The surface that this nanobody covers on CcmA, a cell shape determination protein from Candidatus Glassbacteria, is built from several strands and their adjoining loops, and it mixes charged side chains with aromatic and aliphatic ones. All structures and binding effects described here come from computation and should not be taken as experimental results.

Target sequence: MFNKKHRIVIDSINSVLGESTHLDGKLVFAGTMRIDGKVDGEIFSEKKSGVLNTLIIGEKASISGDIHADTVINSGQICGNIFAASRVAINDPGSLIGDVETAELTVEEGVIFNGKCIMLRQ

Starting nanobody: QVQLQESGGGLVQAGGSLRLSCAGSGRTSSVSNMAWFRQAPGKEREFVSSIALEGGFEVYRDSVKGRFTIARDNAANAVYLQMNSLKPEDTAVYYCAARKSRGTDYYWGQGTQVTVSS

Co-folded model of the target and the binder:
Amino acid sequence: MFNKKHRIVIDSINSVLGESTHLDGKLVFAGTMRIDGKVDGEIFSEKKSGVLNTLIIGEKASISGDIHADTVINSGQICGNIFAASRVAINDPGSLIGDVETAELTVEEGVIFNGKCIMLRQ
Amino acid sequence: QVQLQESGGGLVQAGGSLRLSCAGSGRTSSVSNMAWFRQAPGKEREFVSSIALEGGFEVYRDSVKGRFTIARDNAANAVYLQMNSLKPEDTAVYYCAARKSRGTDYYWGQGTQVTVSS
């Protein structure tokens, strides 16, 4: 009965892990999340109907651990594996040391990507 | 450290269904991702589907989307692959695989044969 066109509700959760934050452990998110701080652990996105999980990693961020999402947009330092159903982008000045499993990978010139890529498309 | 045993393979006619199972044992507490790969004769092993053990995030190869469904049972240390609308090109040995957090390689099962006849 409830129709999304008739309510004022944000369908995705916008979350920010700020520059001064250091997380040691597991992070579970849904919707779009931006990380500007330090994560030492695993990042999982929660499966919810109709929600695309996007992780945006800022230039000052560092992540040591694996990432599971629909889309990962990386401008920071990642040491770990990325499992992204739709897309991974590694943008300057970002770096990735680890493997990527994704349908689409975009890597800007001059960034560091050291790992294997398994393409999910075809 | 991690042992994986697949089951559920067999011979099926095109359009049919099979359900593969993979049971994990050993040191499984740090396993963060489980997957199915397949290898047809004379071809490279290819990714089929994966599931994150936290959050349940599922990934599928494009050619199997809508036909295959991966599921997990964390209490049983198991992962399943429901394969519907099977085609002859799905014929392959299917391997269960597990990756520990930050792991550089998958642990592999022995494989189970799936044969889809016309």

Residues are numbered sequentially along each chain, not by an antibody scheme. At the outset, the binder's CDR2 lies against target Lys26, Phe44, Lys47 and His68, while CDR1 reaches His68 and Phe83. CDR3 spans the target's polar residues from Asp40 to Glu101, and the framework meets Leu120 to Gln122. Mutations are always in the binder, and each design is built on the best design so far and compared with it.

## Design 1: position 101

The mutation modeled here is proline in place of Ser101, and it appears to impair binding. This CDR3 serine packs against target Glu42 and hydrogen bonds to it. Proline has no hydrogen to donate and restricts the backbone, either of which may matter in this version of the loop. The variant cannot be placed reliably on the target, and serine stays.

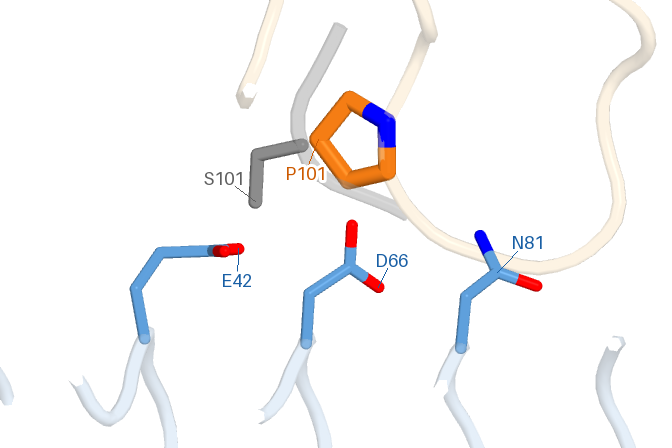
Proline in place of Ser101 near target Glu42, Asp66 and Asn81, with the old side chain gray, the new one orange and target residues blue. These views use one predicted model apiece and draw its polar contacts as dashes; the text follows the consensus of the predictions, so the two can differ.

## Design 2: position 55

With isoleucine in place of Gly55, the binder is predicted to bind about equally well. The CDR2 glycine makes a backbone hydrogen bond with target Lys47, whereas isoleucine packs against target Phe44. Binder Arg99 gains packing with target Asp99, but binder Phe57 loses target Asp70 and Ala85. Gains and losses seem to cancel, and glycine is retained.

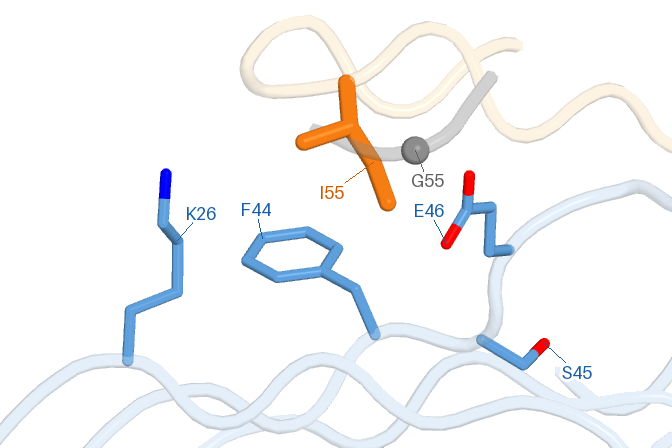
Isoleucine in place of Gly55, with target Lys26, Phe44, Ser45 and Glu46.

## Design 3: positions 32 and 54

Leucine in place of Ser32 and tryptophan in place of Glu54 yield a binder expected to grip the target far less firmly. Ser32 in CDR1 only grazes the surface, but Glu54 in CDR2 forms a salt bridge with target Lys26 and rests on Phe44. Lost charge pairing and added bulk are both plausible causes, and the two mutations cannot be separated.

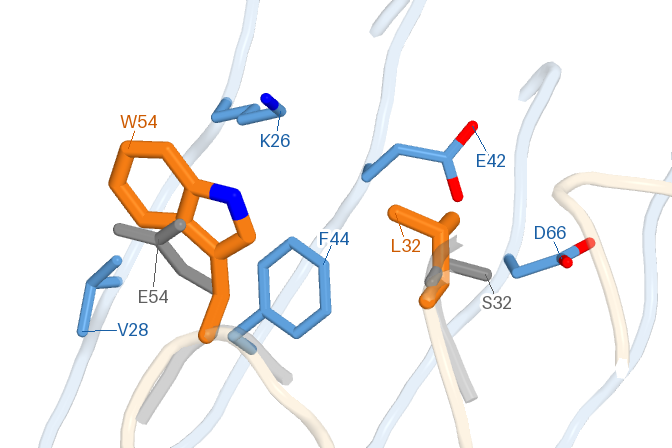
Leucine in place of Ser32 and tryptophan in place of Glu54, with target Lys26, Glu42, Phe44 and Asp66.

## Design 4: positions 99 and 106

Histidine is modeled in place of both Arg99 and Tyr106, and the pair appears to impair binding severely. In CDR3, Arg99 lies on target Phe83 and forms a salt bridge with target Asp99, while Tyr106 hydrogen bonds to target Glu101. Histidine, shorter and mostly neutral, probably serves this acidic patch less well. No dependable complex emerges.

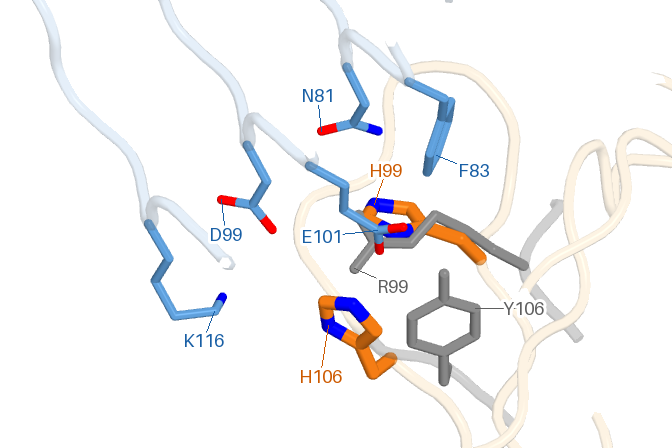
Histidine in place of Arg99 and Tyr106, with target Phe83, Asp99 and Glu101.

## Design 5: position 102

If glutamate is put in place of Arg102, the binder is predicted to bind worse. This CDR3 arginine pairs with target Asp40, hydrogen bonds to Ser64, lies over Gly65 and reaches Asp66 through its backbone. Reversing its charge among acidic residues likely turns attraction into repulsion, so arginine remains.

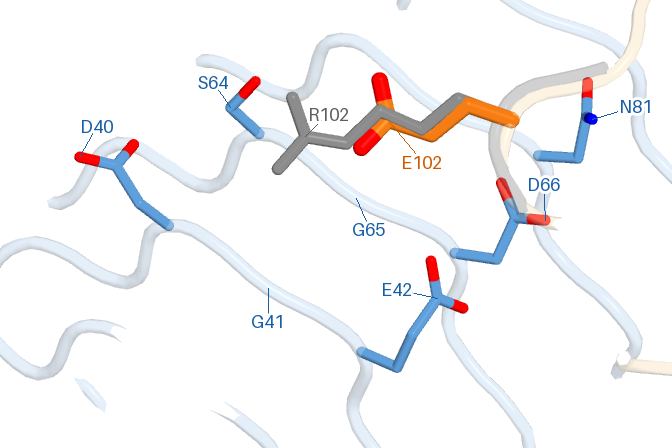
Glutamate in place of Arg102, with target Asp40, Ser64, Gly65 and Asp66.

## Design 6: positions 100 and 106

Phenylalanine in place of Lys100 and lysine in place of Tyr106 give a binder with a much weaker predicted grip. Lys100 in CDR3 has only glancing contact with target Asp66, and Tyr106 supplies the hydrogen bond to target Glu101. Lysine could in principle pair with that glutamate, but the binding mode is uncertain and neither mutation can be singled out.

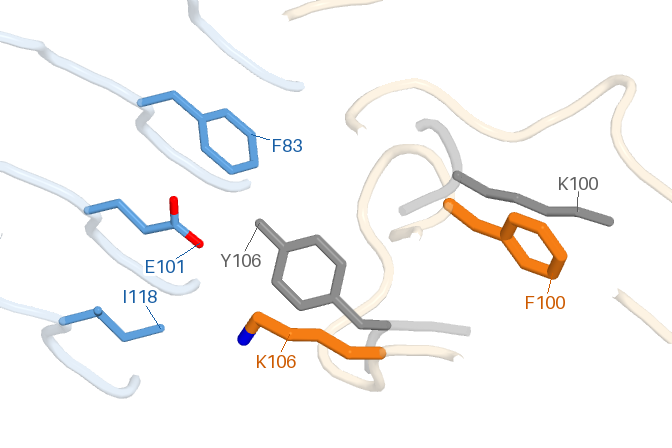
Phenylalanine in place of Lys100 and lysine in place of Tyr106, with target Phe83, Glu101 and Ile118.

## Design 7: position 58

Here the model carries lysine in place of Glu58, which appears to weaken binding greatly. The CDR2 glutamate packs against target Lys47 and forms a salt bridge with it. The mutation would bring like charges together, a likely reason why no convincing complex is found.

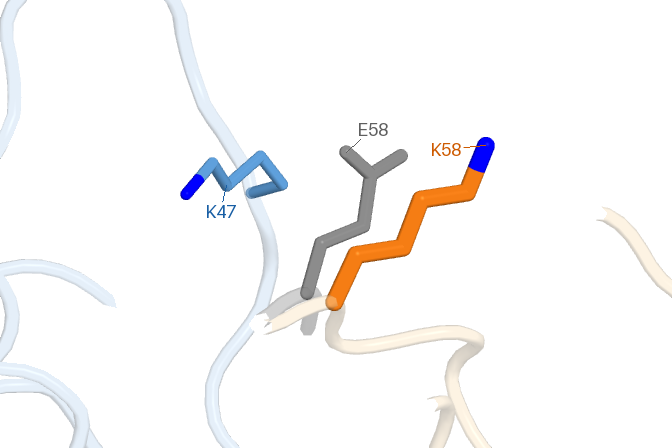
Lysine in place of Glu58, with target Lys47.

## Design 8: positions 32 and 101

With aspartate in place of Ser32 and lysine in place of Ser101, the binder is expected to bind far worse. Aspartate would sit near the target's acidic Glu42 and Asp66, while lysine replaces a compact hydrogen bond partner of Glu42 with a long chain. Repulsion or crowding could be responsible, but no reliable structure is available to decide.

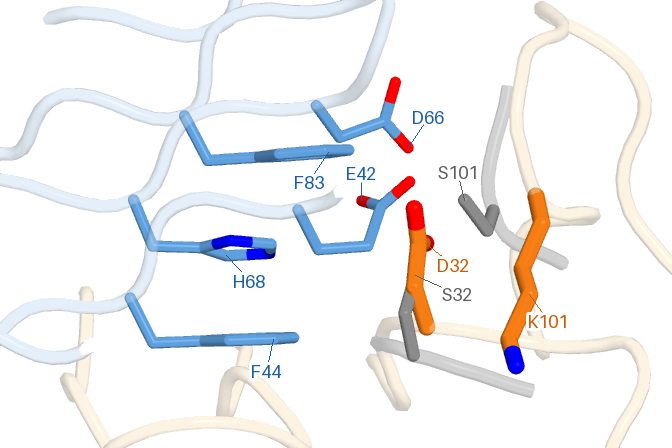
Aspartate in place of Ser32 and lysine in place of Ser101, laid onto the earlier design's pose, with target Glu42, Phe44 and Asp66.

## Design 9: position 52

Asparagine in place of Ala52 yields a binder predicted to hold the target far less firmly. The methyl group of this CDR2 alanine fits against target Phe44 and His68. A larger, polar amide probably sits poorly between these rings, and alanine is kept.

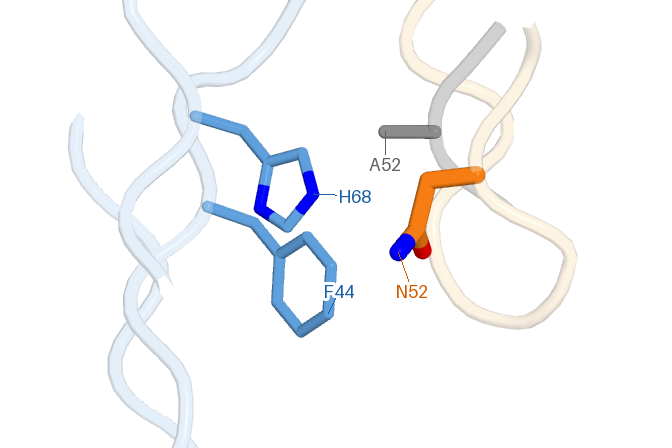
Asparagine in place of Ala52, with target Phe44 and His68.

## Design 10: position 55

What is modeled is arginine in place of Gly55, and it appears to impair binding sharply. Since isoleucine is tolerated here, the problem is unlikely to be simply the loss of glycine and its backbone bond to target Lys47. Arginine's length, or its positive charge near target Lys26 and Lys47, is a more plausible cause.

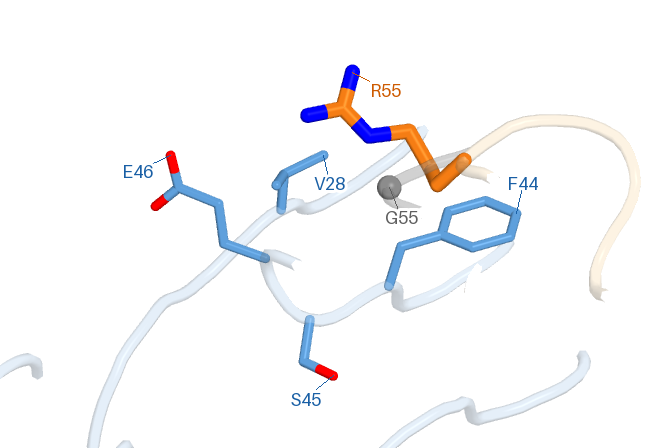
Arginine in place of Gly55, with target Val28, Phe44, Ser45 and Glu46.

## Design 11: positions 101 and 103

If proline is put in place of Ser101 and serine in place of Gly103, the binder is predicted to bind better. Proline still packs against target Glu42, without the hydrogen bond, and Ser103 preserves the backbone bond to target Asn81. Binder Phe47 and Ser50 now engage target Glu101, and binder Thr104 meets target Asp99, although binder Val59 leaves target Ala85.

Proline alone is unfavorable, so serine makes the difference in that background, perhaps by settling the loop's shape. Serine is not tested without proline. Both mutations are carried forward.

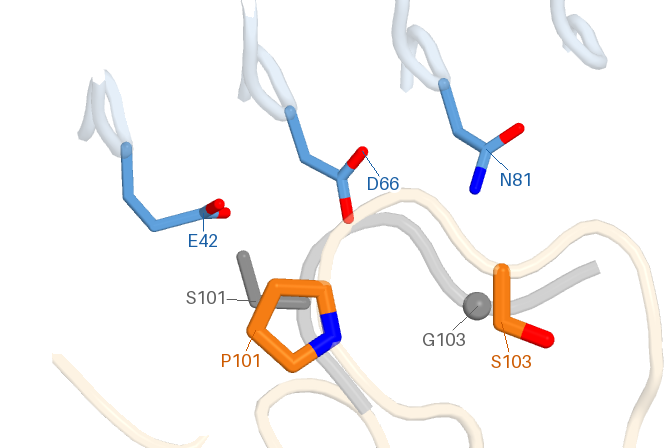
Proline in place of Ser101 and serine in place of Gly103, with target Glu42, Asp66 and Asn81.

## Design 12: positions 52 and 58

Tyrosine in place of Ala52 and glutamine in place of Glu58 produce a binder with a far looser predicted hold than the best design so far. Tyrosine brings a large ring to the space beside target Phe44 and His68, and neutral glutamine cannot keep the salt bridge to target Lys47. Either could suffice, given the earlier single mutations at these positions.

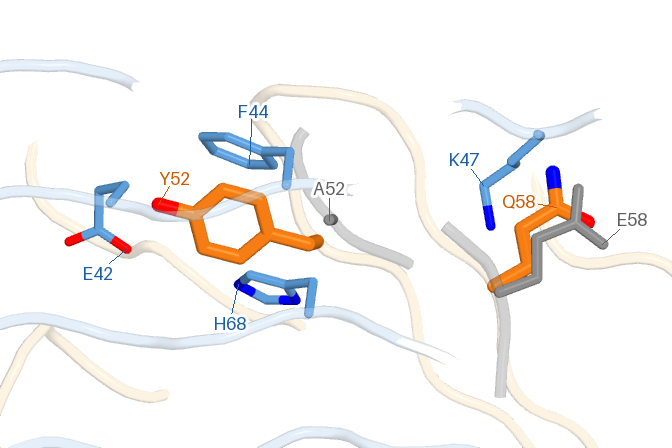
Tyrosine in place of Ala52 and glutamine in place of Glu58, with target Phe44, Lys47 and His68.

## Design 13: positions 32 and 99

This model combines threonine in place of Ser32 with tyrosine in place of Arg99, and binding appears greatly impaired. Ser32 merely brushes target Asp66, whereas Arg99 forms a salt bridge with target Asp99. Losing that charge is the more obvious explanation, although a contribution from threonine cannot be excluded.

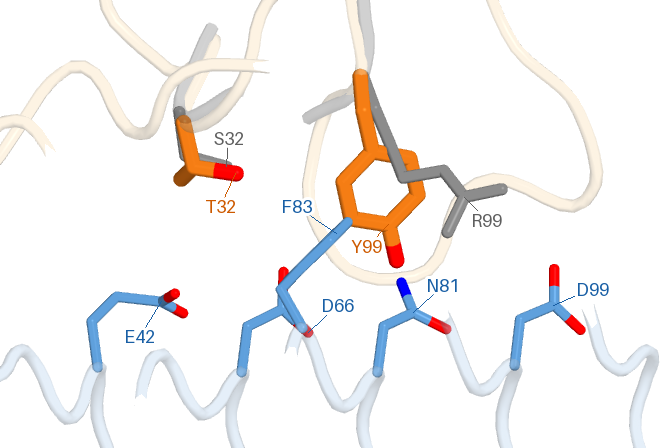
Threonine in place of Ser32 and tyrosine in place of Arg99, laid onto the earlier design's pose, with target Asp66, Phe83 and Asp99.

## Design 14: position 33

With histidine in place of Asn33, the binder is predicted to bind far better. By this stage the CDR1 asparagine only packs against target Phe83. Histidine keeps that contact, adds packing against Asp66 and restores the hydrogen bond to His68 seen in the starting design. A ring that also hydrogen bonds seems well suited to this partly aromatic, partly polar site.

Binder Phe57 gains target Phe83 and loses Asp70, binder Thr104 reaches target Gly98, and binder Ala52 draws away from target Phe44 and His68. Histidine is carried forward.

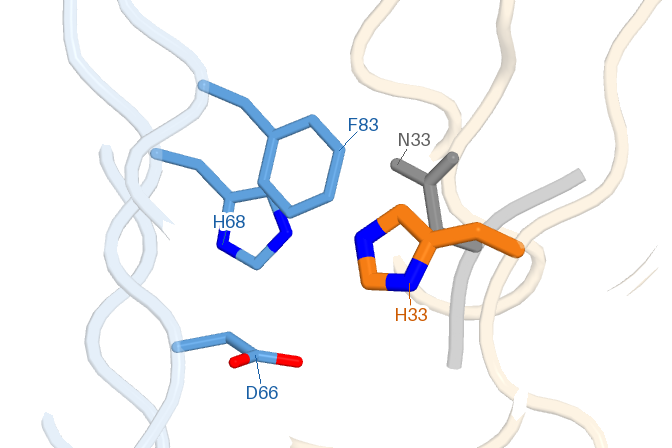
Histidine in place of Asn33, with target Asp66, His68 and Phe83.

## Design 15: positions 52 and 103

Glycine in place of both Ala52 and Ser103 yields a binder expected to grip much less firmly. Ala52 now only skims target His68, and Ser103 binds target Asn81 through its backbone, as glycine also can, so the contacts explain little. Added loop flexibility may be responsible, and the mutations recreate the Pro101 and Gly103 pairing of design 1.

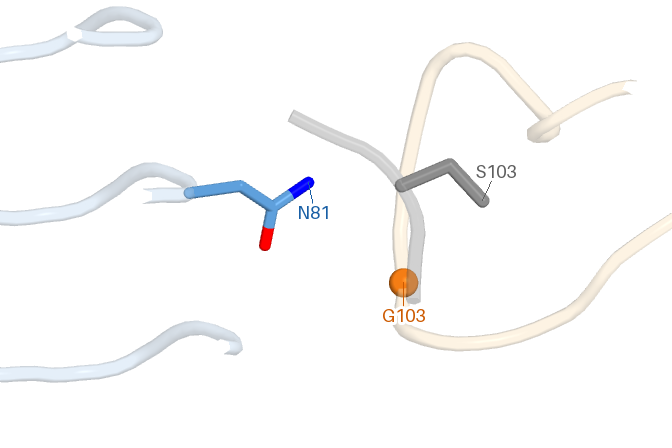
Glycine in place of Ser103, laid onto the earlier design's pose, with target Asn81.

## Design 16: positions 33 and 106

Modeled next are asparagine in place of His33 and alanine in place of Tyr106, which together appear to weaken binding severely. Tyr106 is by now only marginally in contact with target Glu101 and Ile118, while His33 engages target Asp66, His68 and Phe83. Undoing the gain from design 14 probably accounts for much of the loss.

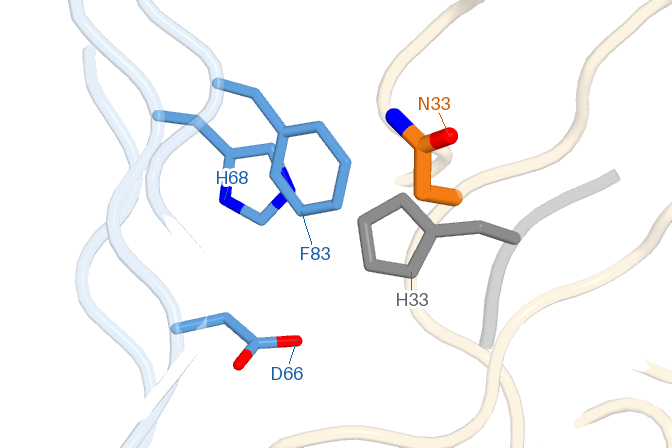
Asparagine in place of His33, with target Asp66, His68 and Phe83.

## Design 17: positions 105 and 106

If tyrosine is put in place of Asp105 and alanine in place of Tyr106, the binder is predicted to bind better. Asp105 in CDR3 has no lasting target contact, but Tyr105 hydrogen bonds to target Glu101, and Ala106 stays clear of the surface. Binder Thr104 gains a hydrogen bond to target Asp99, giving up packing with Gly98 and Asp99 and a backbone bond to Lys116.

In effect the tyrosine moves by one position and a negative charge near an acidic patch disappears. Both may help, and the pair is carried forward without credit to either mutation alone.

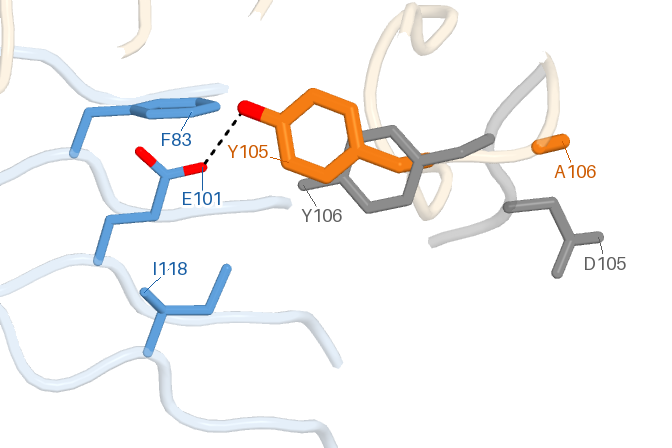
Tyrosine in place of Asp105 and alanine in place of Tyr106, with target Phe83, Glu101 and Ile118.

## Design 18: position 106

Lysine in place of Ala106 gives a binder predicted to grip about as firmly as the best design so far. Neither side chain makes sustained contact with the target, which suggests that this position is permissive once Tyr105 is present. Alanine is retained.

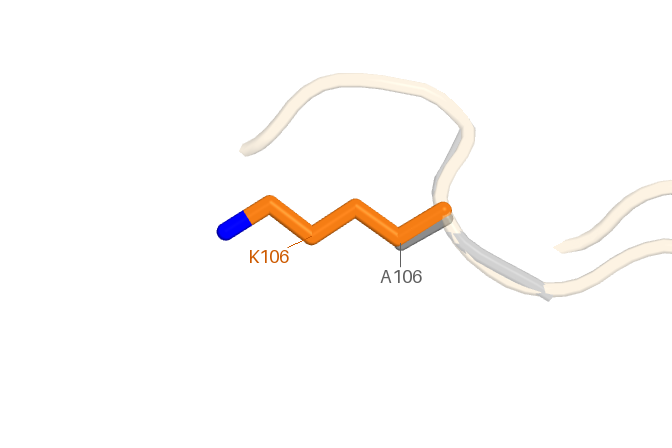
Lysine in place of Ala106, with no target residue close enough to be drawn.

## Design 19: positions 99 and 102

The model with isoleucine in place of Arg99 and aspartate in place of Arg102 appears to bind far more weakly. Arg99 now forms salt bridges with target Asp99 and Glu101 while resting on Phe83. Arg102 hydrogen bonds to target Ser64, covers Gly65 and Gly80, and meets Asp66 through its backbone. Removing both positive charges and adding a negative one likely mismatches this acidic surface, though their separate effects are unresolved.

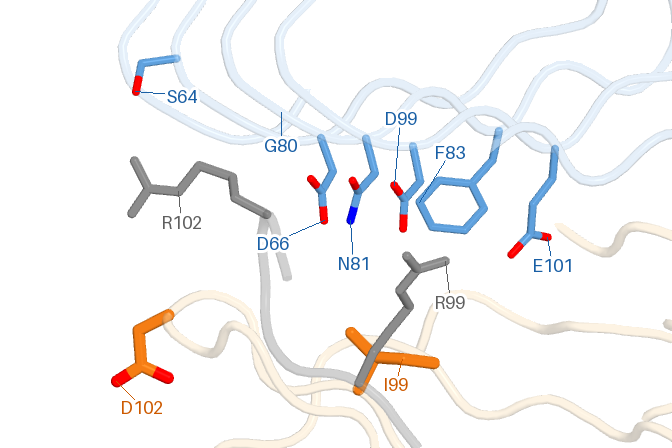
Isoleucine in place of Arg99 and aspartate in place of Arg102, laid onto the earlier design's pose, with target Ser64, Asp66, Phe83, Asp99 and Glu101.

## What the target wants from a binder

The best overall is design 17, which carries His33, Pro101, Ser103, Tyr105 and Ala106. Its interface is modeled with confidence, and it is predicted to bind far better than the starting nanobody.

Final sequence: QVQLQESGGGLVQAGGSLRLSCAGSGRTSSVSHMAWFRQAPGKEREFVSSIALEGGFEVYRDSVKGRFTIARDNAANAVYLQMNSLKPEDTAVYYCAARKPRSTYAYWGQGTQVTVSS

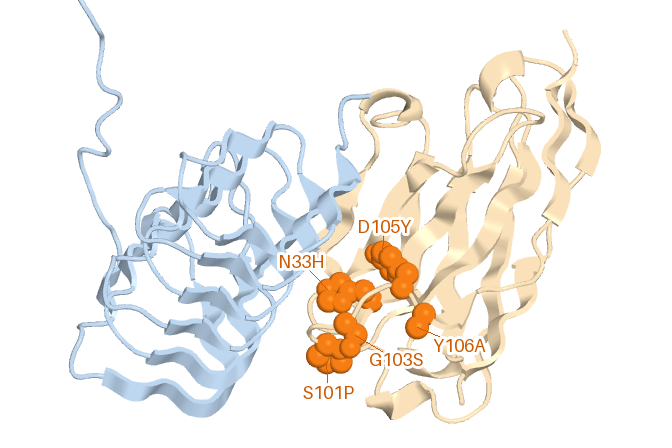
The whole final complex, with the target pale blue, the binder pale orange and the side chains that differ from the start as orange spheres.

The predictions favor positive charges and hydrogen bond donors facing the target's acidic strands and loops. Binder Arg99, Thr104, Tyr105 and Ser50 converge on target Asp99 and Glu101, and binder Arg102 lies along target Ser64 to Asp66. Histidine at binder position 33, against target Asp66, His68 and Phe83, gives the clearest single gain. In CDR3, Pro101 is favored only in the company of Ser103.

Toward target Lys26 and Lys47, the predictions favor acidic side chains at binder positions 54 and 58, although the latter contact is absent from the final model. Binder Phe57 packs against target His68, Ala69 and Phe83. Binder Phe37, Phe47 and Val59 cover target Ile118 and Leu120, with binder Arg61 and Asp62 holding the target's chain end, but none of these positions is tested by mutation.

The predictions disfavor reversing the charge at binder position 58 or 102, arginine at 55 and asparagine in place of Ala52. Other replacements of Ala52, and those of Ser32, Glu54, Arg99 and Lys100, fare poorly only in combinations, so the case for preserving those residues is less direct.